Client: What is the target?

Consultant: A conserved phage C-terminal domain-containing protein from Edwardsiella, possibly just one domain of it. The site is a mostly helical surface mixing acidic and hydrophobic side chains.

Client: The target sequence is: MAEQVSILIDHLNQNIATLADKLGKPKPLGFRKGTSAAKQVAARLREGFTVEDCLLVMDYLSEMWGADPEMREYLCPTTIFRASKFDERVVKATNWANAGRPSRCGNSWNRGSASPFGASTGPHWNSPEGWESTL

The starting antibody Fv is: VH: QVQLVQSGAEVKKPGASVKVSCKASGYTFTDSVISWVRQAPGQGLEWMGWINPKDGSTNYAQKLQGRVTMTTDTSTSTAYMELRSLRSDDTAVYYCARGRLRYPSALDLWGRGTLVTVSS VL: DIQMTQSPSSVSASVGDRVTITCRASQGIDLFLAWYQQKPGKAPKLLIYAASSLQSGVPSRFSGSGSGTDFTLTISSLQPEDFATYYCQQYYQVFTTFGGGTKVEIK

Backbone model:
């Protein structure tokens, strides 16, 4: 359990560092493994979500929120792993992965075989309204 | 006991079809995807495809597209793999395996394998 | 498709040896890598998932490491029951692929 939480926090920190590098910004300090934020990750694992579920959600949200300066700051464990949202986020991340893990450019998914999120997801993901519904 | 029980060995001629069964027990069949993986004599593992028992959706390896059909029967918790237009290089042990997750993933439970021999 | 390259193809080792097997992906696969053990005439057995997570019931002498493209399976002290062929698998894509295998033989 503690080792899996550590691996997941390291993965999020790596995603944030990669994003900062892509944007030409200094590498952030990253999240600590012994904080209340890491407890959110542990809670999802205790509920039966898997390491893969967590990896998929972090990668999906890193792509989706990382492209938006305002949403980027929500790339933190307490928001990503929020209990009320996490099951839905696993579904969306799975759909994103099945579509070929499309990259985000501005507020749009890249052209190609990009899979739309499920029929019940509301407004388009490439609009500000769609971003607000995922929080 | 959590297990996948496969049908017995088969001998086929080139051009025939084979349908291998894989009965799941000890877990909720619709909670995991089923993969089919084959292994020719002395060779490595070759992934054939996935099937999701919950909705019947499938993904097949490109080289087998058009020759393979994967199905499930949720009332009997059984997965099936049918390979058509058999050739001698289809001689292999055919495994069914359960994914850890409700989507394609690592395979945490394997059947014993079914030897399919294709010879004239 | 993502190609998985294992090395070495075989290794001769003695009981008690530390054995290291590598797997390289043709593109980044994050942590979506599994390791399997297969003994002659038997089905593969899952050892490691998510690059470093130990499957239930697998001895702690097995460990996995790596991310991105380069991955390692380590057996810290080889036991007689560990002589087998080991495979890696990427499941980053829906179209999963296996490495070619590494045979661990008794010296």
């Amino acid at each position: 359990m503690a080792e899996q939480v550590s691996i997941l926090i390291d993965h999020l920190n790596q995603n944030i560092a990669t994003l900062a590098d892509k944007l030409g910004k200094p590498k952030p300090l990253g999240f600590r493994k012994g904080t209340s934020a890491a407890k959110q990750v542990a809670a999802r694992l205790r509920e039966g979500f898997t390491v893969e579920d967590c990896l998929l959600v972090m990668d999906y949200l890193s792509e989706m929120w990382g492209a938006d300066p305002e949403m980027r700051e929500y790339l933190c464990p307490t928001t990503i792993f929020r209990a009320s949202k996490f099951d839905e986020r696993v579904v969306k991340a799975t759909n994103w992965a099945n579509a070929g893990r499309p990259s985000r450019c501005g507020n749009s998914w890249n052209r190609g075989s990009a899979s739309p999120f499920g029929a019940s997801t509301g407004p388009h993901w490439n609009s500000p309204e769609g971003w607000e519904s995922t929080l | 006991q959590v297990q996948l029980v496969q049908s017995g060995a088969e001998v086929k001629k080139p051009g025939a079809s084979v349908k291998v069964s894989c009965k799941a027990s000890g877990y909720t069949f619709t909670d995991s995807v089923i993969s089919w993986v084959r292994q020719a004599p002395g060779q490595g593992l070759e992934w054939m495809g996935w099937i999701n028992p919950k909705d019947g959706s499938t993904n097949y390896a490109q080289k087998l597209q058009g020759r393979v059909t994967m199905t499930t029967d949720t009332s009997t918790s059984t997965a099936y793999m049918e390979l058509r237009s058999l050739r001698s290089d289809d001689t292999a042990v055919y495994y069914c395996a359960r994914g850890r997750l409700r989507y394609p993933s690592a395979l945490d439970l394997w059947g014993r394998g079914t030897l399919v021999t294709v010879s004239s | 498709d993502i190609q998985m390259t294992q090395s070495p193809s075989s290794v001769s080792a003695s009981v008690g040896d530390r054995v290291t097997i590598t797997c390289r992906a043709s593109q980044g696969i994050d942590l979506f890598l599994a390791w399997y053990q297969q003994k002659p005439g038997k089905a593969p057995k899952l050892l490691i998932y998510a690059a470093s997570s130990l499957q239930s019931g697998v001895p702690s002498r097995f460990s996995g490491s790596g991310s991105g493209t380069d991955f390692t399976l380590t057996i810290s002290s080889l036991q007689p029951e560990d002589f087998a062929t080991y495979y890696c698998q990427q499941y980053y894509q829906v179209f999963t692929t296996f490495g070619g295998g590494t045979k661990v033989e008794i010296k």

How do they meet?

Consultant: The structures here are models, so every effect on binding is a prediction. Numbering runs sequentially along each chain. VH R100 and VL Y91 engage target E52, VH Y103 hydrogen-bonds to target D53, and VL F32 rests against target E52, L55 and L56.

Client: What does VL Q93S + VL F95K do?

Consultant: It is predicted to be advantageous, and becomes the best design so far. The pose shifts, but neither CDR-L3 position holds a steady target contact before or after, so contacts don't explain the gain.

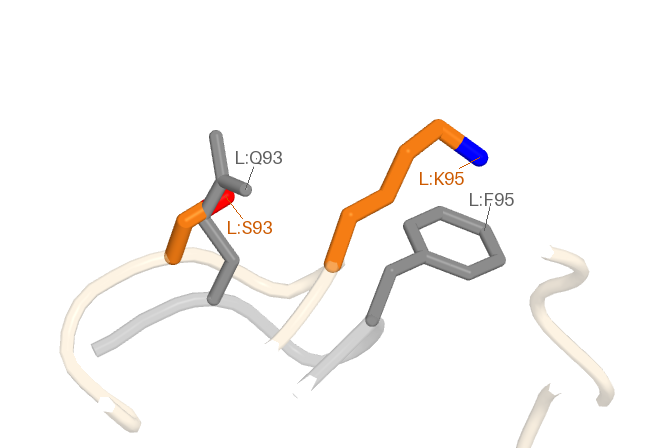
VL Q93S + VL F95K, with old side chains gray and new ones orange; target residues, blue in close-ups, are too distant to appear. These views use one predicted model apiece and draw its polar contacts as dashes; the description keeps to bonds found in a majority of the models.

Client: And VH L101G + VH L107F + VH D108E?

Consultant: Against the best design so far, this is predicted to be very damaging. In CDR-H3, VH L101 lies against target T50 and E52; glycine loses both, while the other positions stay out of contact. The pose shifts, and VH Y103 loses its hold on target E52 and D53. Glycine's flexibility may unsettle the loop.

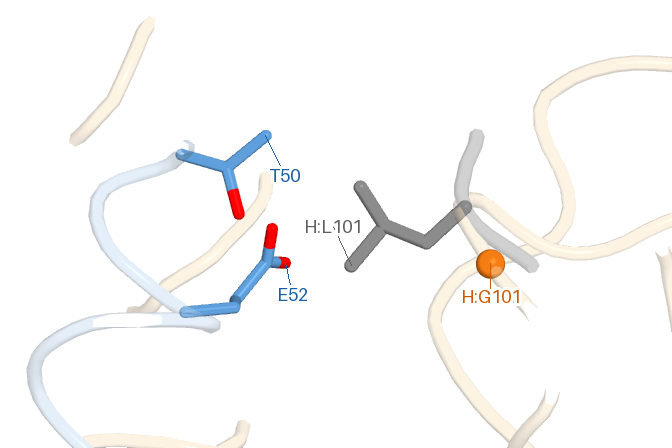
VH L101G beside target T50 and E52.

Client: What about VH R102S + VH Y103M + VL F32L + VL Y49R?

Consultant: Heavy damage is predicted, and no reliable pose emerges. Methionine cannot reproduce VH Y103's side-chain hydrogen bond to target D53, and leucine offers target L55 and L56 less surface than VL F32. Either could matter, though the swaps aren't separated.

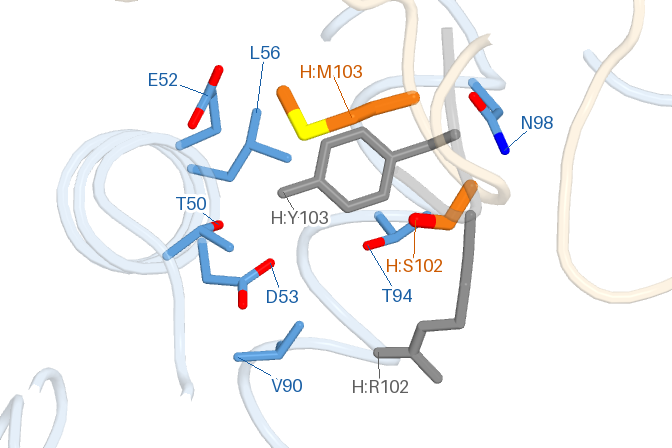
VH Y103M + VH R102S on the earlier pose, near target E52, D53 and L56.

Client: How does VH L101I + VL D30T + VL Y49I + VL Y92P fare?

Consultant: It is predicted to be severely damaging, leaving the pose uncertain. VL Y92 in CDR-L3 lies against target R101 and hydrogen-bonds to it through the backbone. Proline removes the aromatic ring and constrains that backbone, making it one plausible culprit.

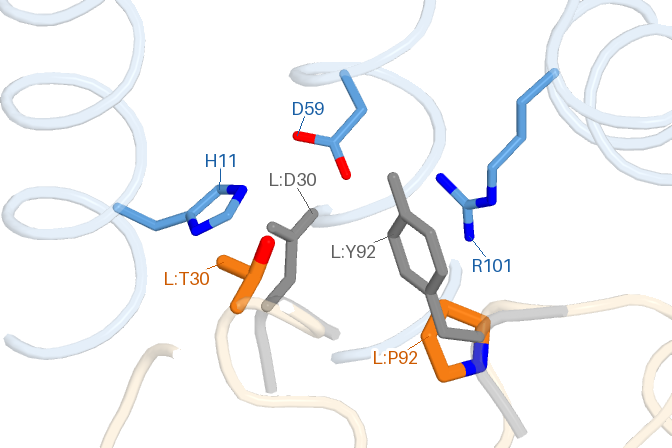
VL D30T + VL Y92P on the earlier pose, with target H11, D59 and R101.

Client: And VH R100N + VH Y103I + VL D30Y + VL Y92N?

Consultant: The prediction is strongly damaging, without a dependable pose. Neutral asparagine cannot keep VH R100's salt bridge to target E52, and the tyrosines facing target D53 and R101 both disappear. Those losses may outweigh any relief from removing VL D30's charge near target D59.

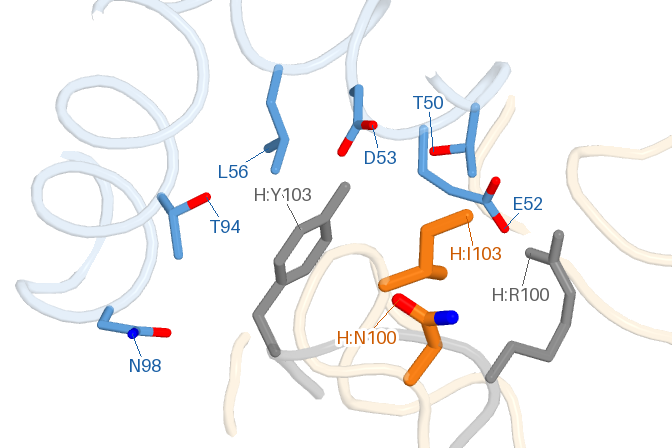
VH Y103I + VH R100N on the earlier pose, near target E52, D53 and L56.

Client: What happens with VH Y103K + VL D30N + VL F32D + VL V94N?

Consultant: This variant is predicted to be highly damaging, with no convincing placement. Lysine might suit an acidic patch, but lacks VH Y103's ring for covering target L56 and T94. VL F32D puts negative charge by target E52 and its neighboring leucines, probably a poor match.

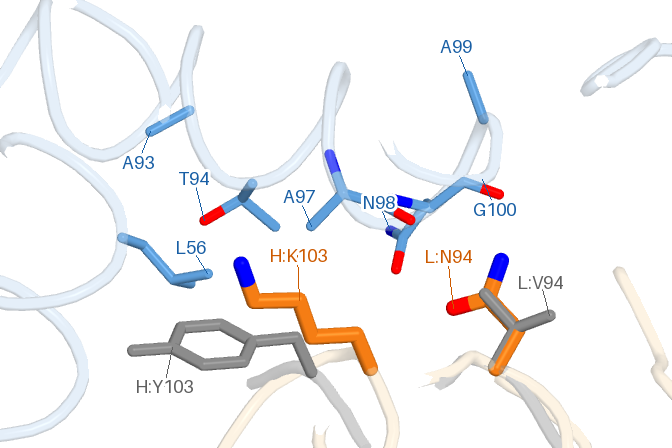
VH Y103K + VL V94N on the earlier pose, near target L56, T94 and N98.

Client: What about VH I34L + VH L101G?

Consultant: The pair is predicted to be very damaging. The antibody adopts a different pose, and VH L101's contacts with target T50 and E52 vanish. Position VH 34, in CDR-H1, has no steady contact either way, so the glycine seems the likelier cause in this background.

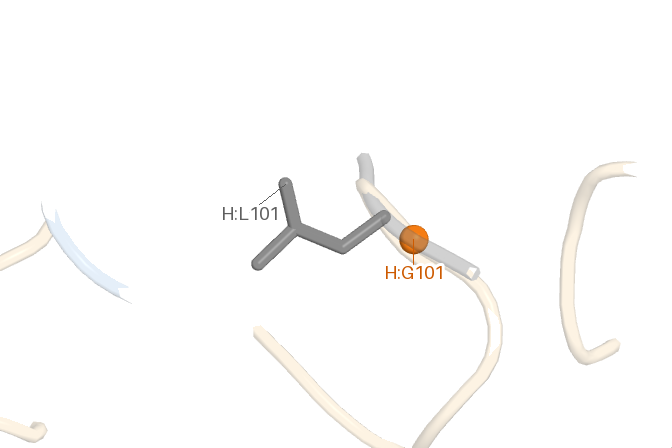
VH L101G, with the old binder laid onto the new pose and no target residue close enough to draw.

Client: And VH I34L + VH L107F?

Consultant: These are predicted to be tolerated, with essentially no change, and aren't carried forward. Both positions stay hydrophobic and neither steadily touches the target. That strengthens the suspicion that VH L101G causes the earlier losses alongside them.

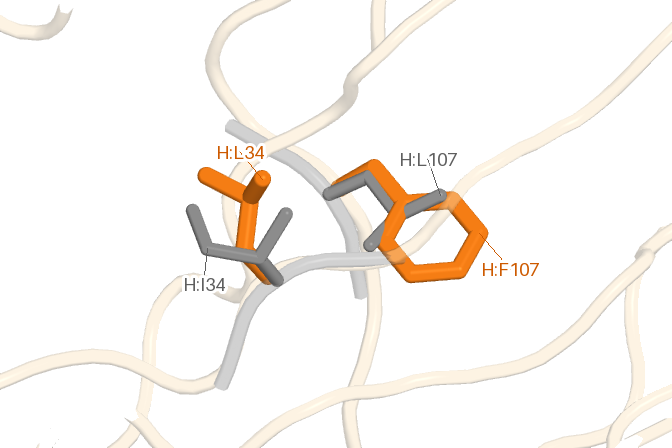
VH I34L + VH L107F, with no target residue in drawing range.

Client: How about VL L31M + VL F32I + VL Y91T + VL Y92I?

Consultant: Severe damage is predicted, with no trustworthy pose. VL L31 touches target I7 and L55, and the other swaps strip aromatic rings from target E52, L55, L56 and R101. Threonine keeps a hydroxyl but is probably too short for VL Y91's hydrogen bond to target E52.

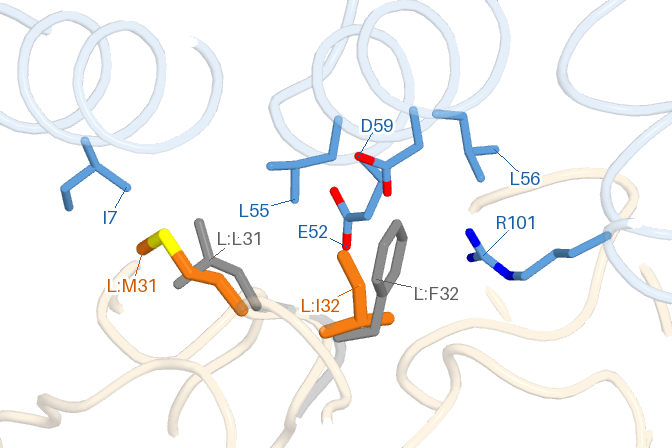
VL F32I + VL L31M on the earlier pose, near target I7, L55 and L56.

Client: What does VH V33P + VH I34L + VH D108E do?

Consultant: It is predicted to be very damaging, and the pose is unresolved. None of the original residues steadily contacts the target, so contacts offer no explanation.

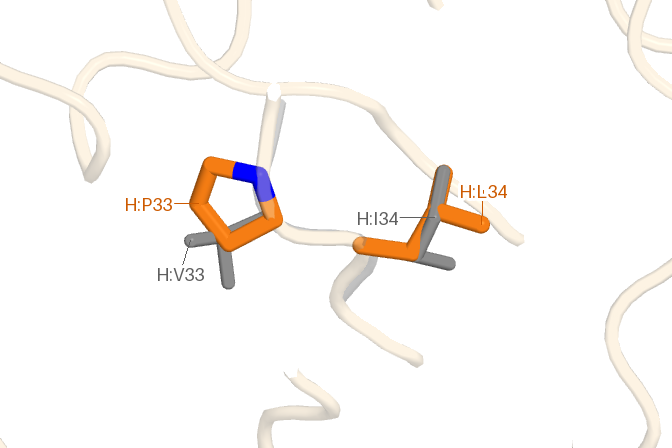
VH V33P + VH I34L on the earlier pose, with no target residue nearby.

Client: And VL F32Y + VL Y49R + VL A50K?

Consultant: Together they are predicted to be strongly damaging, yielding no credible pose. VL A50 in CDR-L2 sits against target V51, where a long, charged lysine may not fit. Tyrosine adds a hydroxyl near the target's leucines, and arginine replaces a framework ring that only grazes target Q4 and E52. Individual blame remains unclear.

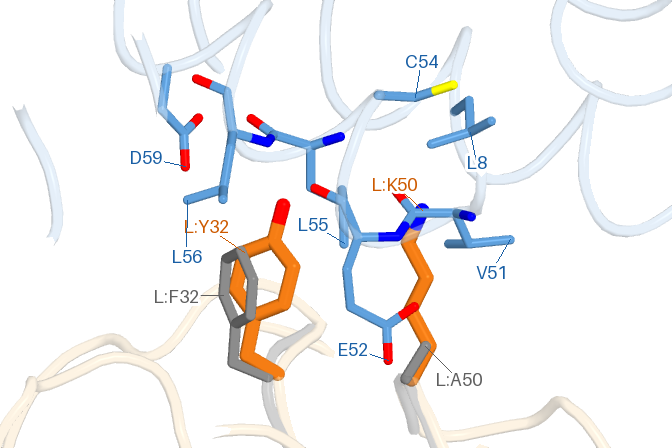
VL F32Y + VL A50K on the earlier pose, near target V51, L55 and L56.

Client: What about VH L107F + VH D108E + VL D30G?

Consultant: This is predicted to be advantageous and becomes the best design so far. VL D30 in CDR-L1 touches target H11 but sits near the like-charged target D59. Glycine removes that charge and forms backbone hydrogen bonds with target G118 and A119. As the pose shifts, VL Y92 reaches target A119 and VH L101 leaves target E52. The VH swaps make no steady contact, so glycine is a plausible, though unisolated, contributor.

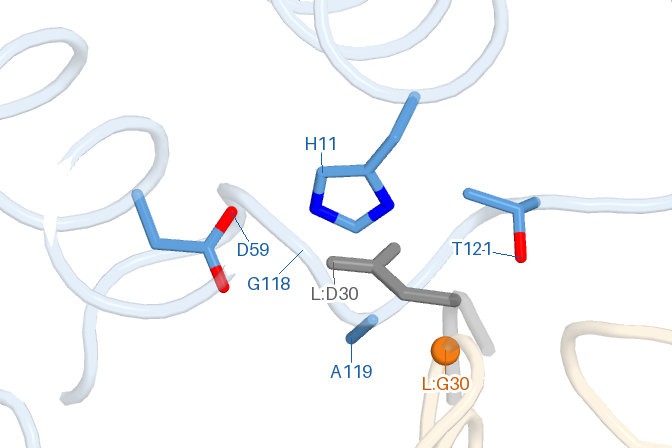
VL D30G with target H11, D59, G118 and A119.

Client: And VH V33P + VH N52D + VH L101G + VL K95Y?

Consultant: The combination is predicted to be advantageous, replacing the best design so far. Glycine gives up VH L101's remaining contact, target T50, and none of the new residues steadily touches the target. In the shifted pose, VH R100 presses against target E52, VH R102's backbone hydrogen-bonds to target N98, and VL Y49 meets target V51. Lost are VL G30's bond to target G118, VL F32's contact with target E52 and VL Y92's with target A119. The effects of VH L101G and VH V33P apparently depend on the surrounding sequence.

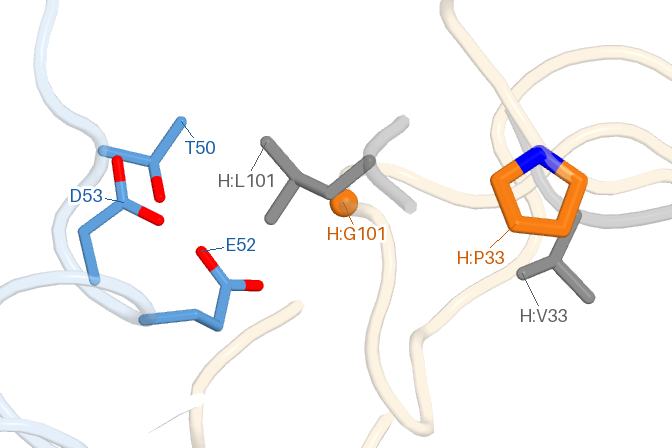
VH L101G + VH V33P near target T50, E52 and D53.

Client: How does VH Y103L + VL F32S + VL S52T + VL V94W fare?

Consultant: It is predicted to be highly damaging, with no firm pose. Leucine cannot supply VH Y103's side-chain hydrogen bonds to target T50 and D53, serine would uncover target L55 and L56, and tryptophan may crowd target N98, where VL V94 fits.

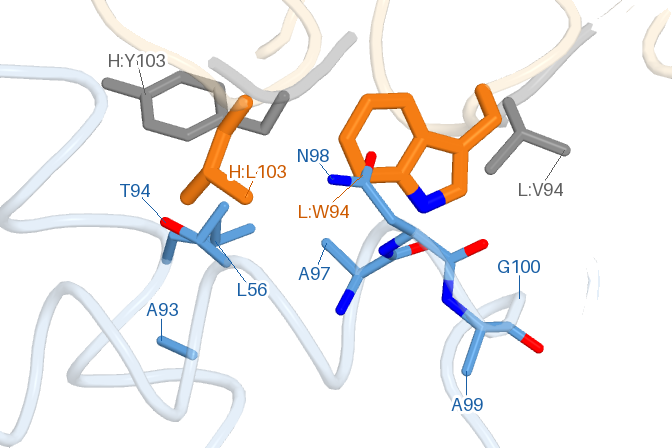
VH Y103L + VL V94W on the earlier pose, near target L56, T94 and N98.

Client: Which design is best overall?

Consultant: The one carrying VH V33P + VH N52D + VH L101G + VH L107F + VH D108E + VL D30G + VL Q93S + VL F95Y. It is predicted to be far better than the start, with a confidently modeled interface.

Its sequence is: VH: QVQLVQSGAEVKKPGASVKVSCKASGYTFTDSPISWVRQAPGQGLEWMGWIDPKDGSTNYAQKLQGRVTMTTDTSTSTAYMELRSLRSDDTAVYYCARGRGRYPSAFELWGRGTLVTVSS VL: DIQMTQSPSSVSASVGDRVTITCRASQGIGLFLAWYQQKPGKAPKLLIYAASSLQSGVPSRFSGSGSGTDFTLTISSLQPEDFATYYCQQYYSVYTTFGGGTKVEIK

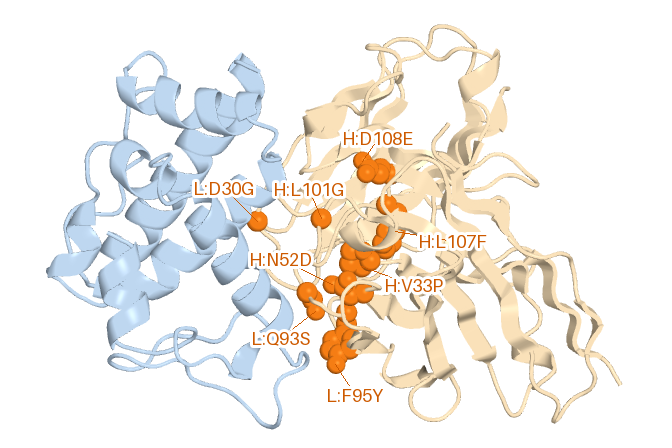
The final complex, target pale blue and binder pale orange, with side chains differing from the start as orange spheres.

Client: What does this target want from a binder?

Consultant: The predictions favor positive charge and hydrogen-bonding rings at its acidic center: VH R100 and VL Y91 for target E52, and VH Y103 for target T50 and D53. They favor hydrophobic VL L31 on target L55, and VL F32 on L55 and L56. Around the edges, VL Y92 holds target R101, VL Y49 and VL S53 hydrogen-bond to target Q4, and VH W50, VL V94 and the VH R102 backbone meet target N98.

They lean toward a small, uncharged residue at VL 30, and against bulk or charge at VL 50. Avoid replacing VH Y103, VL F32 or VL Y92: every variant doing so is predicted to be very damaging, though always alongside other swaps. Glycine at VH 101 is favored only in the right background.